User: I have two sequences to work from. The target is the BRCT domain of protein hsr-9 from Caenorhabditis elegans, and the binder is an 83-residue minibinder.
Target: IGKNIFTGKVFMLTSANRSNSASVPSMFKKKNLMNFITQNGGIVTEQLNSFQERYSNYEPLLISDTYYRTHKYLAALARGVPCVNNTWLQACGEQGKCVDYTDYVL
Starting binder: SRLERKFRRLVRAHKKRLGIEALSEKPDEAIFRVTLAGETFTLIVAIDYDNEDVEITVDADDLMDRIPDIVKLLEDLVAEANQ

The predicted pose of the binder on its target:
């Protein structure tokens, strides 16, 4: 694991609040996911405007554990940034490569 | 704690910017009913202890039609809280 499989990609991470259905356990551990991304050549930002400014030459992705409703998720949608389930990152780690994220889009 | 201070700042920003009181206010969650352009929706400010953050979530009819307006409001609320 851990070559430059996320080179050229910039990520933002958000976890939706556990609303009335928060009984489902989440594997979303933000710090662990950030470490995995950066160890494999990816960039993580907490600034939404960075997608269009500092990292405009990078492929942007928002990573979330659930479907929409957070501020960061909605802002990503408004900017046309793909919103991808965090299990995609797990699949990348298991396969040792950057897997196509299309089937993980929320 | 840091999370609790961030939560209190966000709740205060909602009250100030929107000119309203919370429908429900707990130490770790506040709920606001908001009217924007004649439509009402709900904002929920809550501490996520597992991910060490405070999130704002939205419950709105026709959310997809309203994303630009709602995102602008949320960005203004976050900016207010950071002042």
């Amino acid at each position: 694991i851990g070559k430059n499989i996320f080179t050229g990609k910039v990520f933002m991470l958000t976890s939706a609040n556990r609303s009335n259905s928060a009984s489902v356990p989440s594997m979303f551990k933000k710090k662990n996911l950030m470490n995995f991304i950066t160890q494999n050549g990816g960039i993580v930002t907490e600034q939404l405007n960075s997608f269009q400014e500092r990292y405009s030459n990078y492929e942007p992705l928002l990573i979330s554990d659930t479907y929409y409703r957070t501020h960061k998720y909605l802002a990503a949608l408004a900017r046309g940034v793909p919103c991808v389930n965090n299990t995609w990152l797990q699949a990348c780690g298991e396969q040792g490569k950057c897997v196509d994220y299309t089937d993980y889009v929320l | 704690s840091r999370l609790e201070r961030k939560f209190r700042r966000l709740v205060r920003a909602h009250k100030k910017r929107l000119g309203i009181e919370a429908l429900s206010e707990k130490p770790d969650e506040a709920i606001f009913r908001v009217t924007l352009a004649g439509e009402t929706f709900t904002l929920i400010v809550a501490i996520d202890y597992d991910n060490e953050d405070v999130e704002i979530t939205v419950d709105a009819d026709d959310l997809m039609d309203r994303i630009p307006d709602i995102v602008k409001l949320l960005e203004d609320l976050v900016a207010e809280a950071n002042q």
Where do they meet?

Expert: On the target, the site combines a helical stretch (H71, K72, L74, A75, L77, A78, R79) with nearby loops and a short strand that include T14, S15, R18 and R69. The binder uses two elements. Its strand 4 makes backbone hydrogen bonds from I56 to the target's H71 and from V58 to the target's R69. Its helix 2 sets L63, I67 and V71 against the target's L74, A75 and A78. Acids surround this greasy center: the binder's D50, D53, D59 and E75 form salt bridges with the target's R18, K72, R69 and R79. Every structure and binding effect discussed here is a model's prediction, not a laboratory result.

User: The first step is L to A at position 63, near the start of helix 2. How does it fare?

Expert: It ranks lower than the starting design, so L63 stays. L63 rests against the target's L74. With alanine, the model gives no reliable placement, so the new contacts can't be read. A likely reason is size: alanine has much less greasy surface to offer a leucine.

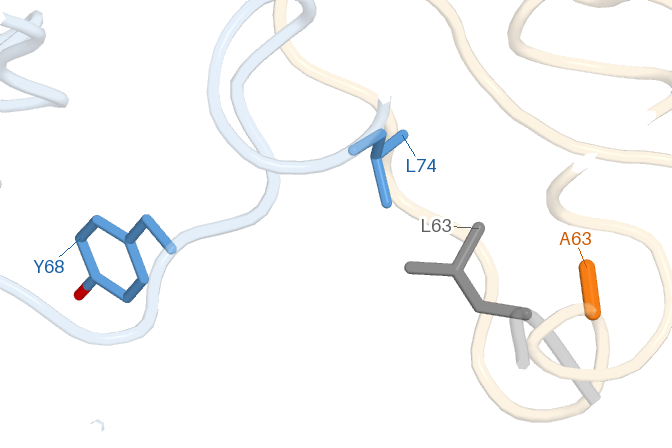
L to A at position 63, with the old side chain in gray, the new one in orange and the target's Y68 and L74 in blue. The close-ups each come from a single predicted structure, whose polar contacts are dashed; the description keeps to bonds found in a majority of the models.

User: Next, further along helix 2, the edit is L to W at position 74.

Expert: This scores below the current lead and is not kept. The binder's own L74 sits against the target's H71. The tryptophan version has no trustworthy pose. Tryptophan is far bulkier than leucine, and perhaps this spot has little room for it.

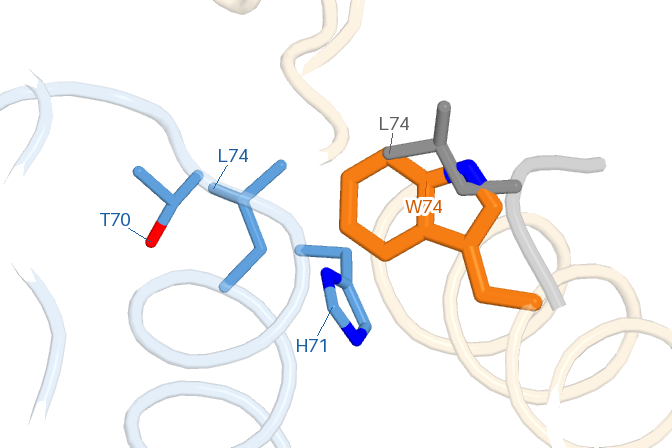
L to W at position 74 of the binder, shown with the target's T70, H71 and L74.

User: What about a smaller aromatic there, L to F at position 74?

Expert: It is also predicted to weaken binding, and leucine remains. The contact at stake is the same one, with the target's H71, and again the model can't place the variant with confidence. Since both aromatic replacements fall short, bulk is a plausible shared problem, though the contacts don't prove it.

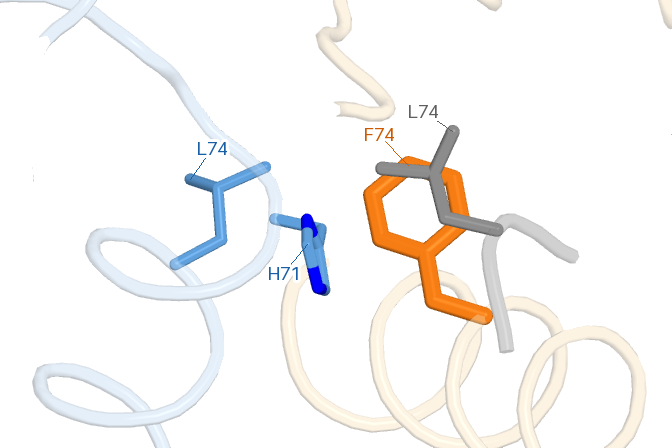
L to F at position 74 of the binder, shown with the target's H71 and L74.

User: Now to strand 4: I to F at position 56.

Expert: The edit ranks lower, so I56 stays. This residue's listed contact is a hydrogen bond between its backbone and that of the target's H71. Changing the side chain doesn't remove that backbone, and the variant's pose is too uncertain to show what happens to the pairing. The contacts leave this result unexplained.

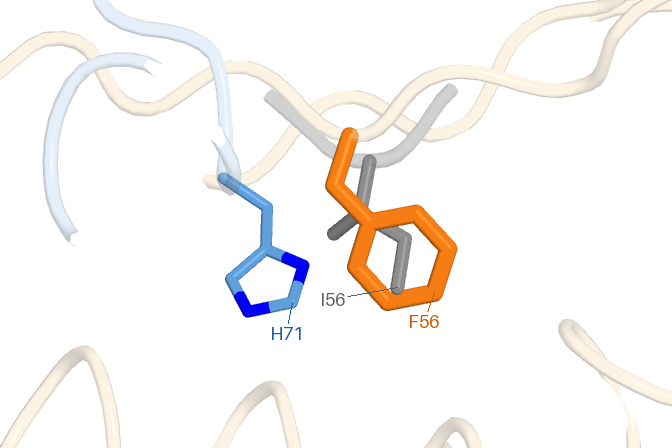
I to F at position 56, shown with the target's H71.

User: Back on helix 2, the edit is I to S at position 67.

Expert: It scores below the current lead and is dropped. I67 lies against the target's A78, in the greasy part of the interface. No dependable pose comes with serine. Serine is smaller and polar, so it probably suits these nonpolar neighbors less well.

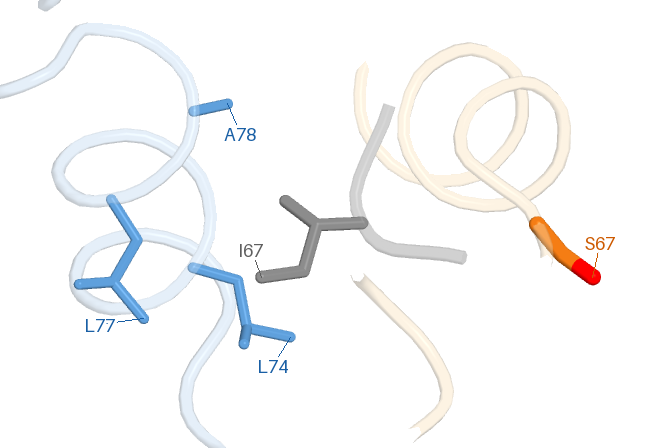
I to S at position 67, laid onto the earlier design's pose, with the target's L74, L77 and A78.

User: The next step is D to I at position 48, on strand 3.

Expert: It is predicted to weaken binding, and D48 is retained. The aspartate only grazes the target's S15 and R18, and the isoleucine variant can't be placed reliably. One possible reason is charge: an acid near an arginine is favorable, and isoleucine has no charge to offer.

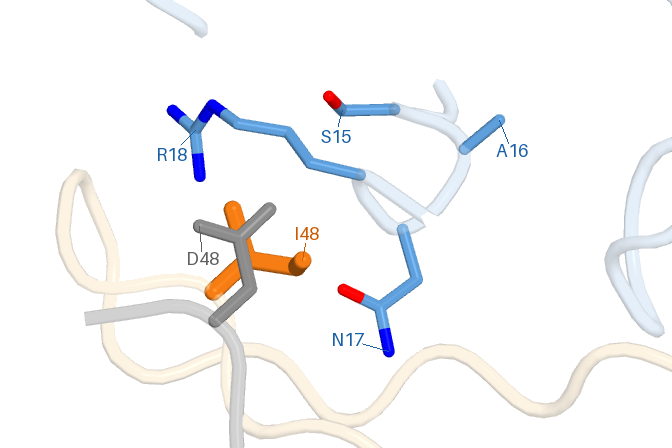
D to I at position 48, laid onto the earlier design's pose, with the target's S15, A16, N17 and R18.

User: Then L to G at position 18, in a loop.

Expert: This one ranks higher than the current lead and is carried forward. L18 has no lasting contact with the target, and neither does G18. The interface therefore doesn't explain the gain. Glycine gives a loop more backbone freedom, but whether that matters here is unknown.

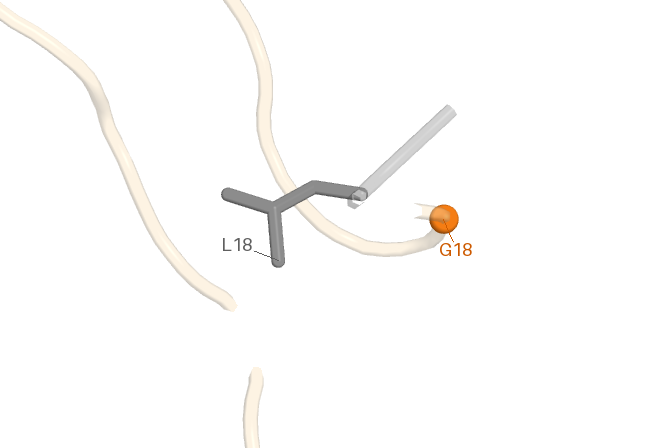
L to G at position 18, a loop position with no target residue close enough to draw.

User: With G18 in place, position 63 comes up again, this time L to E.

Expert: It scores below the current lead, so leucine stays once more. In this lead, L63 touches the target's Y68 as well as its L74. The glutamate variant has no clear pose. Putting a charge where leucine met a greasy side chain is a likely cost, and the earlier alanine result fits the same need for a sizable nonpolar group.

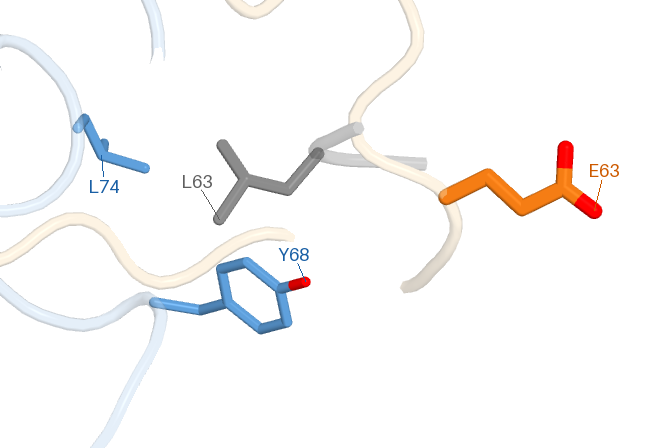
L to E at position 63, laid onto the earlier design's pose, with the target's Y68 and L74.

User: On strand 4, what does V to D at position 58 do?

Expert: It is predicted to weaken binding and is not kept. V58 does two jobs: its backbone pairs with that of the target's R69, and its side chain lies against the target's L74. The model is unsure where the aspartate version sits. The charged side chain is probably a poor partner for that leucine.

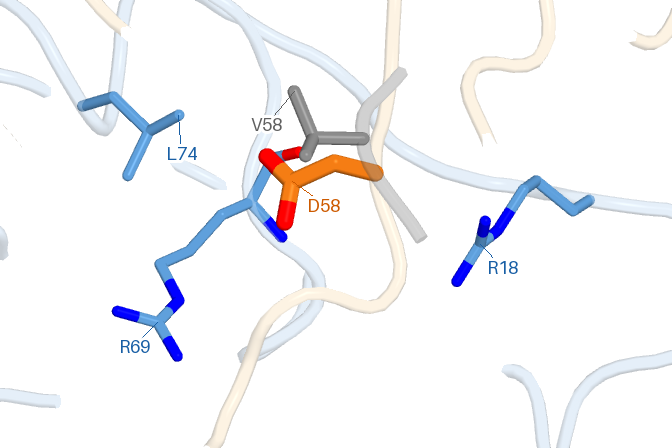
V to D at position 58, shown with the target's R18, R69 and L74.

User: And E to L at position 75, near the end of helix 2?

Expert: The leucine version ranks lower, and E75 remains. The glutamate forms a salt bridge with the target's R79. Leucine is uncharged and can't form one, which may account for the drop, although the variant's own pose is not reliable enough to inspect.

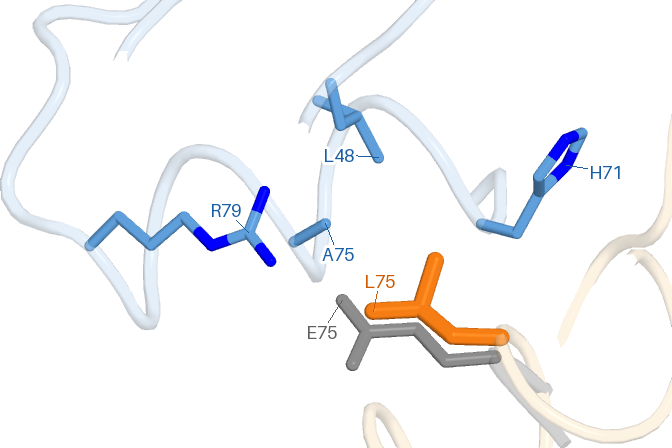
E to L at position 75, shown with the target's L48, H71, A75 and R79.

User: The following edit is I to S at position 70, also on helix 2.

Expert: It scores far below the current lead and is rejected. Yet I70 makes only marginal contact with the target's L74, and the serine variant has no convincing pose. So small a contact doesn't explain so large a fall. The cause may lie within the binder itself, but the interface can't show that.

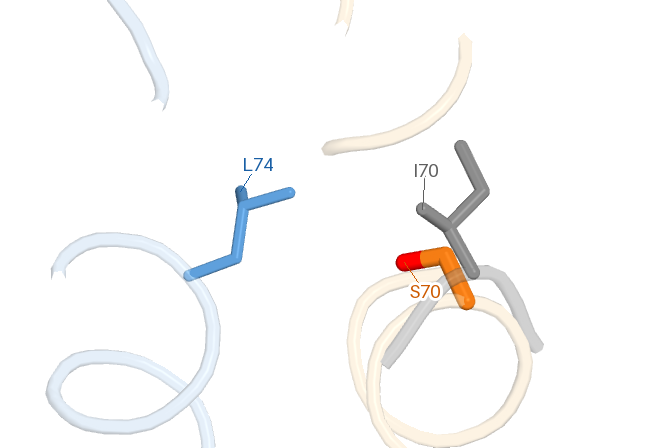
I to S at position 70, shown with the target's L74.

User: Position 67 returns, now with I to L.

Expert: This ranks far higher than the current lead and is carried forward. I67 lies against the target's L74; L67 keeps that contact and adds the target's L77 and A78. Leucine is as greasy as isoleucine but branches differently, which may help it reach more of this surface. Serine's poor result at the same position also fits a nonpolar preference. Elsewhere, K6 gains a salt bridge with the target's E46, N51 a hydrogen bond to S15, and E55 a salt bridge with K30.

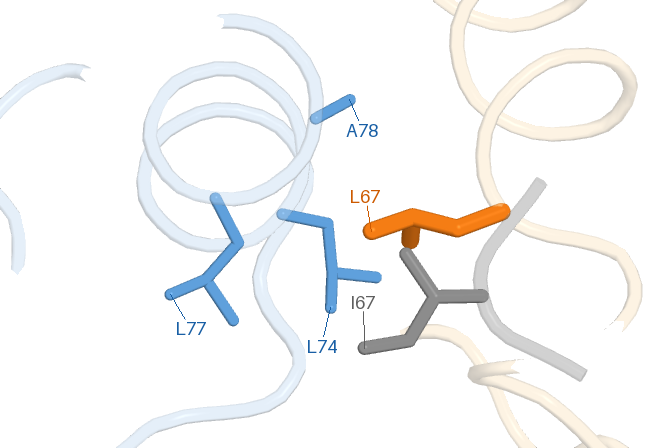
I to L at position 67, shown with the target's L74, L77 and A78.

User: Next door, the edit is P to Y at position 68.

Expert: It is predicted to weaken binding by a large margin, so P68 stays. The proline has no steady contact with the target, whereas Y68 lies against the target's A78. That gain comes with losses: K6 no longer bridges to E46, E55 no longer touches H71, and I56 loses its backbone hydrogen bond to H71. Perhaps the bulky tyrosine disturbs the fit around it.

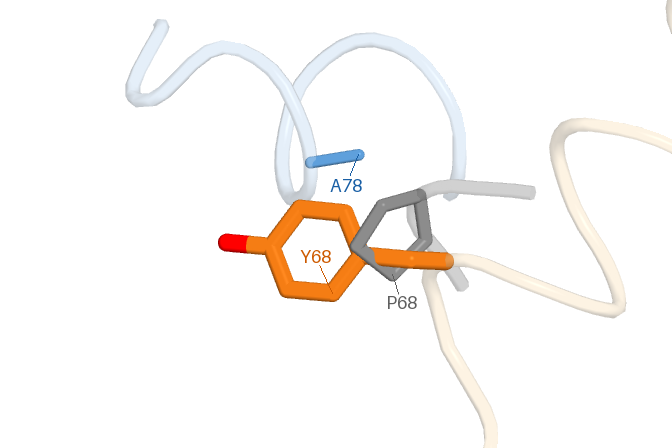
P to Y at position 68, shown with the target's A78.

User: Now E to D at position 75.

Expert: It scores above the current lead and is carried forward. Glutamate touches the target's L48 and bridges to R79. Aspartate keeps the salt bridge and gains a hydrogen bond to the target's H71, while V78 also comes to rest against H71. Some contacts disappear: K6 with E46, E55 with H71, and I56's backbone hydrogen bond to H71. The shorter acid keeps its charge, which fits the weaker result with leucine here.

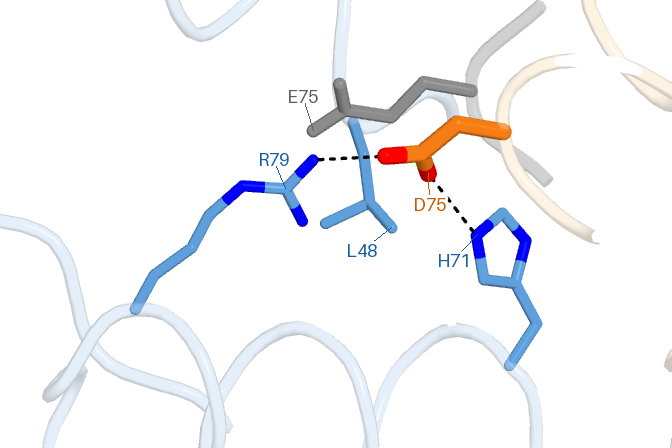
E to D at position 75, shown with the target's L48, H71 and R79.

User: On strand 4, what about T to I at position 57?

Expert: It ranks level with the current lead, so T57 is kept. Threonine lies against the target's R69; isoleucine does too, and also touches A16. The extra greasy contact brings no clear predicted benefit.

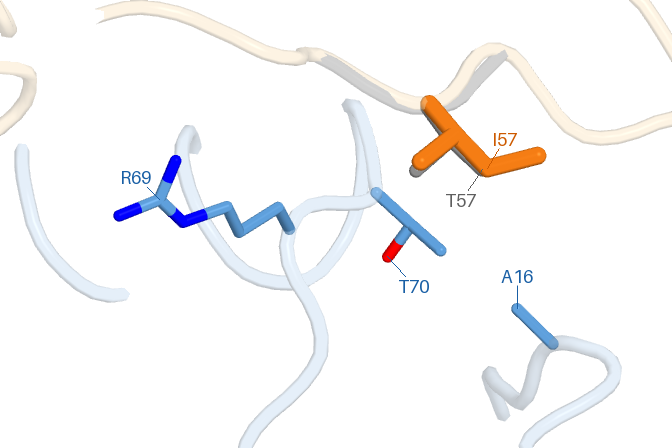
T to I at position 57, shown with the target's A16, R69 and T70.

User: P to Y at position 68 comes up again, now with D75 present.

Expert: It still scores below the current lead, and proline stays. Y68 again lies against the target's A78, where P68 makes no steady contact. This time N51 loses its hydrogen bond to S15, and E55 its contact with T70. In both backgrounds, the tyrosine's new contact fails to pay for itself, possibly because its size upsets the surroundings.

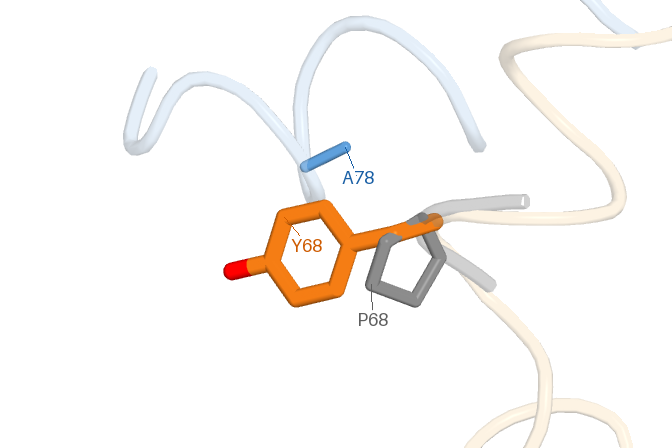
P to Y at position 68 in the D75 background, shown with the target's A78.

User: Over on helix 1, the edit is H to F at position 14.

Expert: There is no meaningful change in predicted binding, and H14 is kept. Neither side chain has a steady contact with the target, which fits the flat result.

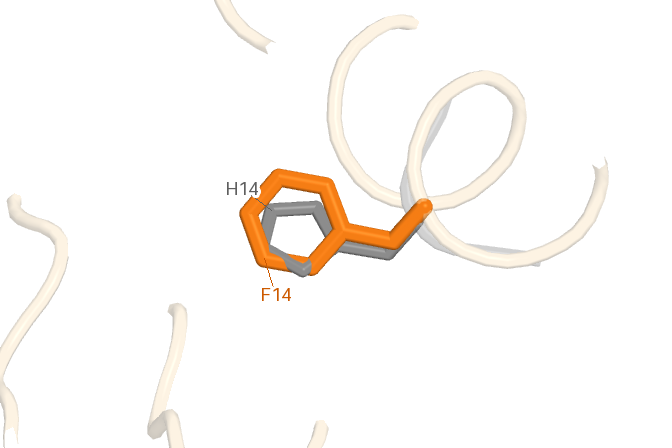
H to F at position 14, where no target residue is close enough to draw.

User: And D to E at position 76, on helix 2?

Expert: This also ranks about even, so D76 stays. Neither acid holds a steady target contact, and both carry the same charge. A60 does lose its backbone hydrogen bond to the target's R69, but with no clear effect on the ranking.

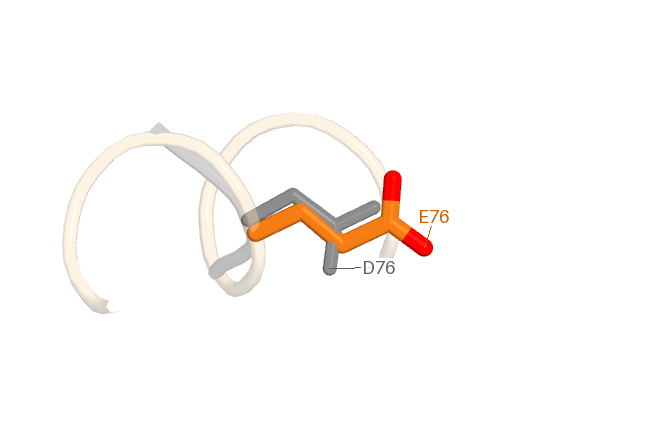
D to E at position 76, where no target residue is close enough to draw.

User: The next step is D to T at position 75.

Expert: It ranks far lower than the current lead, and D75 stays. Threonine keeps the hydrogen bond to the target's H71 but loses the salt bridge with R79. T57 gains contact with T70, while N51 loses its hydrogen bond to S15 and A60 its backbone hydrogen bond to R69. Lost charge is a likely contributor, in line with the leucine result.

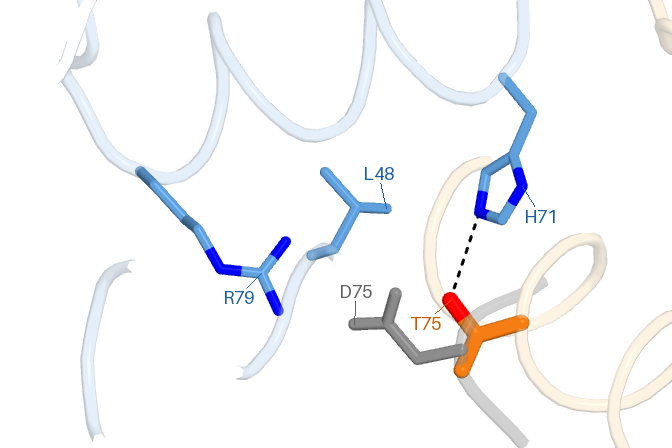
D to T at position 75, shown with the target's L48, H71 and R79.

User: Which design comes out best overall?

Expert: The best is the one carrying L18G, I67L and E75D together, and it ranks far higher than the start.
Final binder: SRLERKFRRLVRAHKKRGGIEALSEKPDEAIFRVTLAGETFTLIVAIDYDNEDVEITVDADDLMDRLPDIVKLLDDLVAEANQ

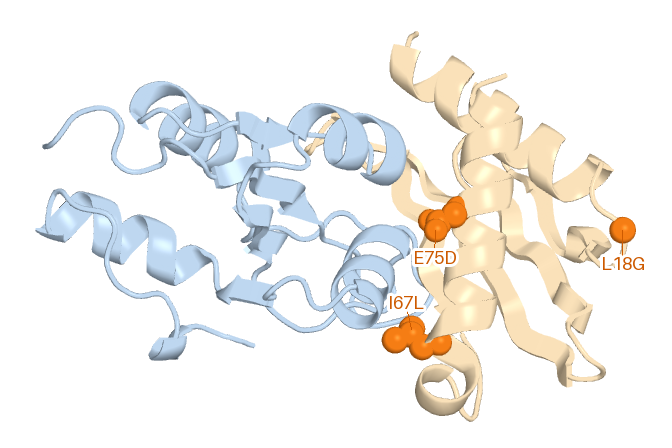
The whole final complex, with the target in pale blue, the binder in pale orange, and the side chains that differ from the start as orange spheres.

User: So what does this target want from a binder?

Expert: The predictions favor a greasy helix face beside an edge strand, with acids placed to meet the target's basic residues. On helix 2, position 63 does best with leucine; alanine and glutamate both rank lower. Position 67 favors leucine over isoleucine, and serine falls below isoleucine. In the final model, L67 meets the target's L74, L77 and A78. Position 74 favors leucine over phenylalanine or tryptophan beside the target's H71.

Position 75 calls for an acid facing the target's R79. Aspartate scores above glutamate, while leucine and threonine, each tried against the acid then in place, rank lower. On strand 4, keep I56 and V58, whose backbones pair with the target's H71 and R69; an acid at 58 is predicted to hurt. D53 and E55 also form salt bridges with the target's K72 in the final model, but no edit tests them.

Avoid polar or charged replacements in the greasy patch, and don't assume that another contact means better binding: Y68 gains one and still ranks lower, while I57 gains one and changes little. Some lessons remain open, since the contacts don't explain the benefit of G18 or the large cost of S70.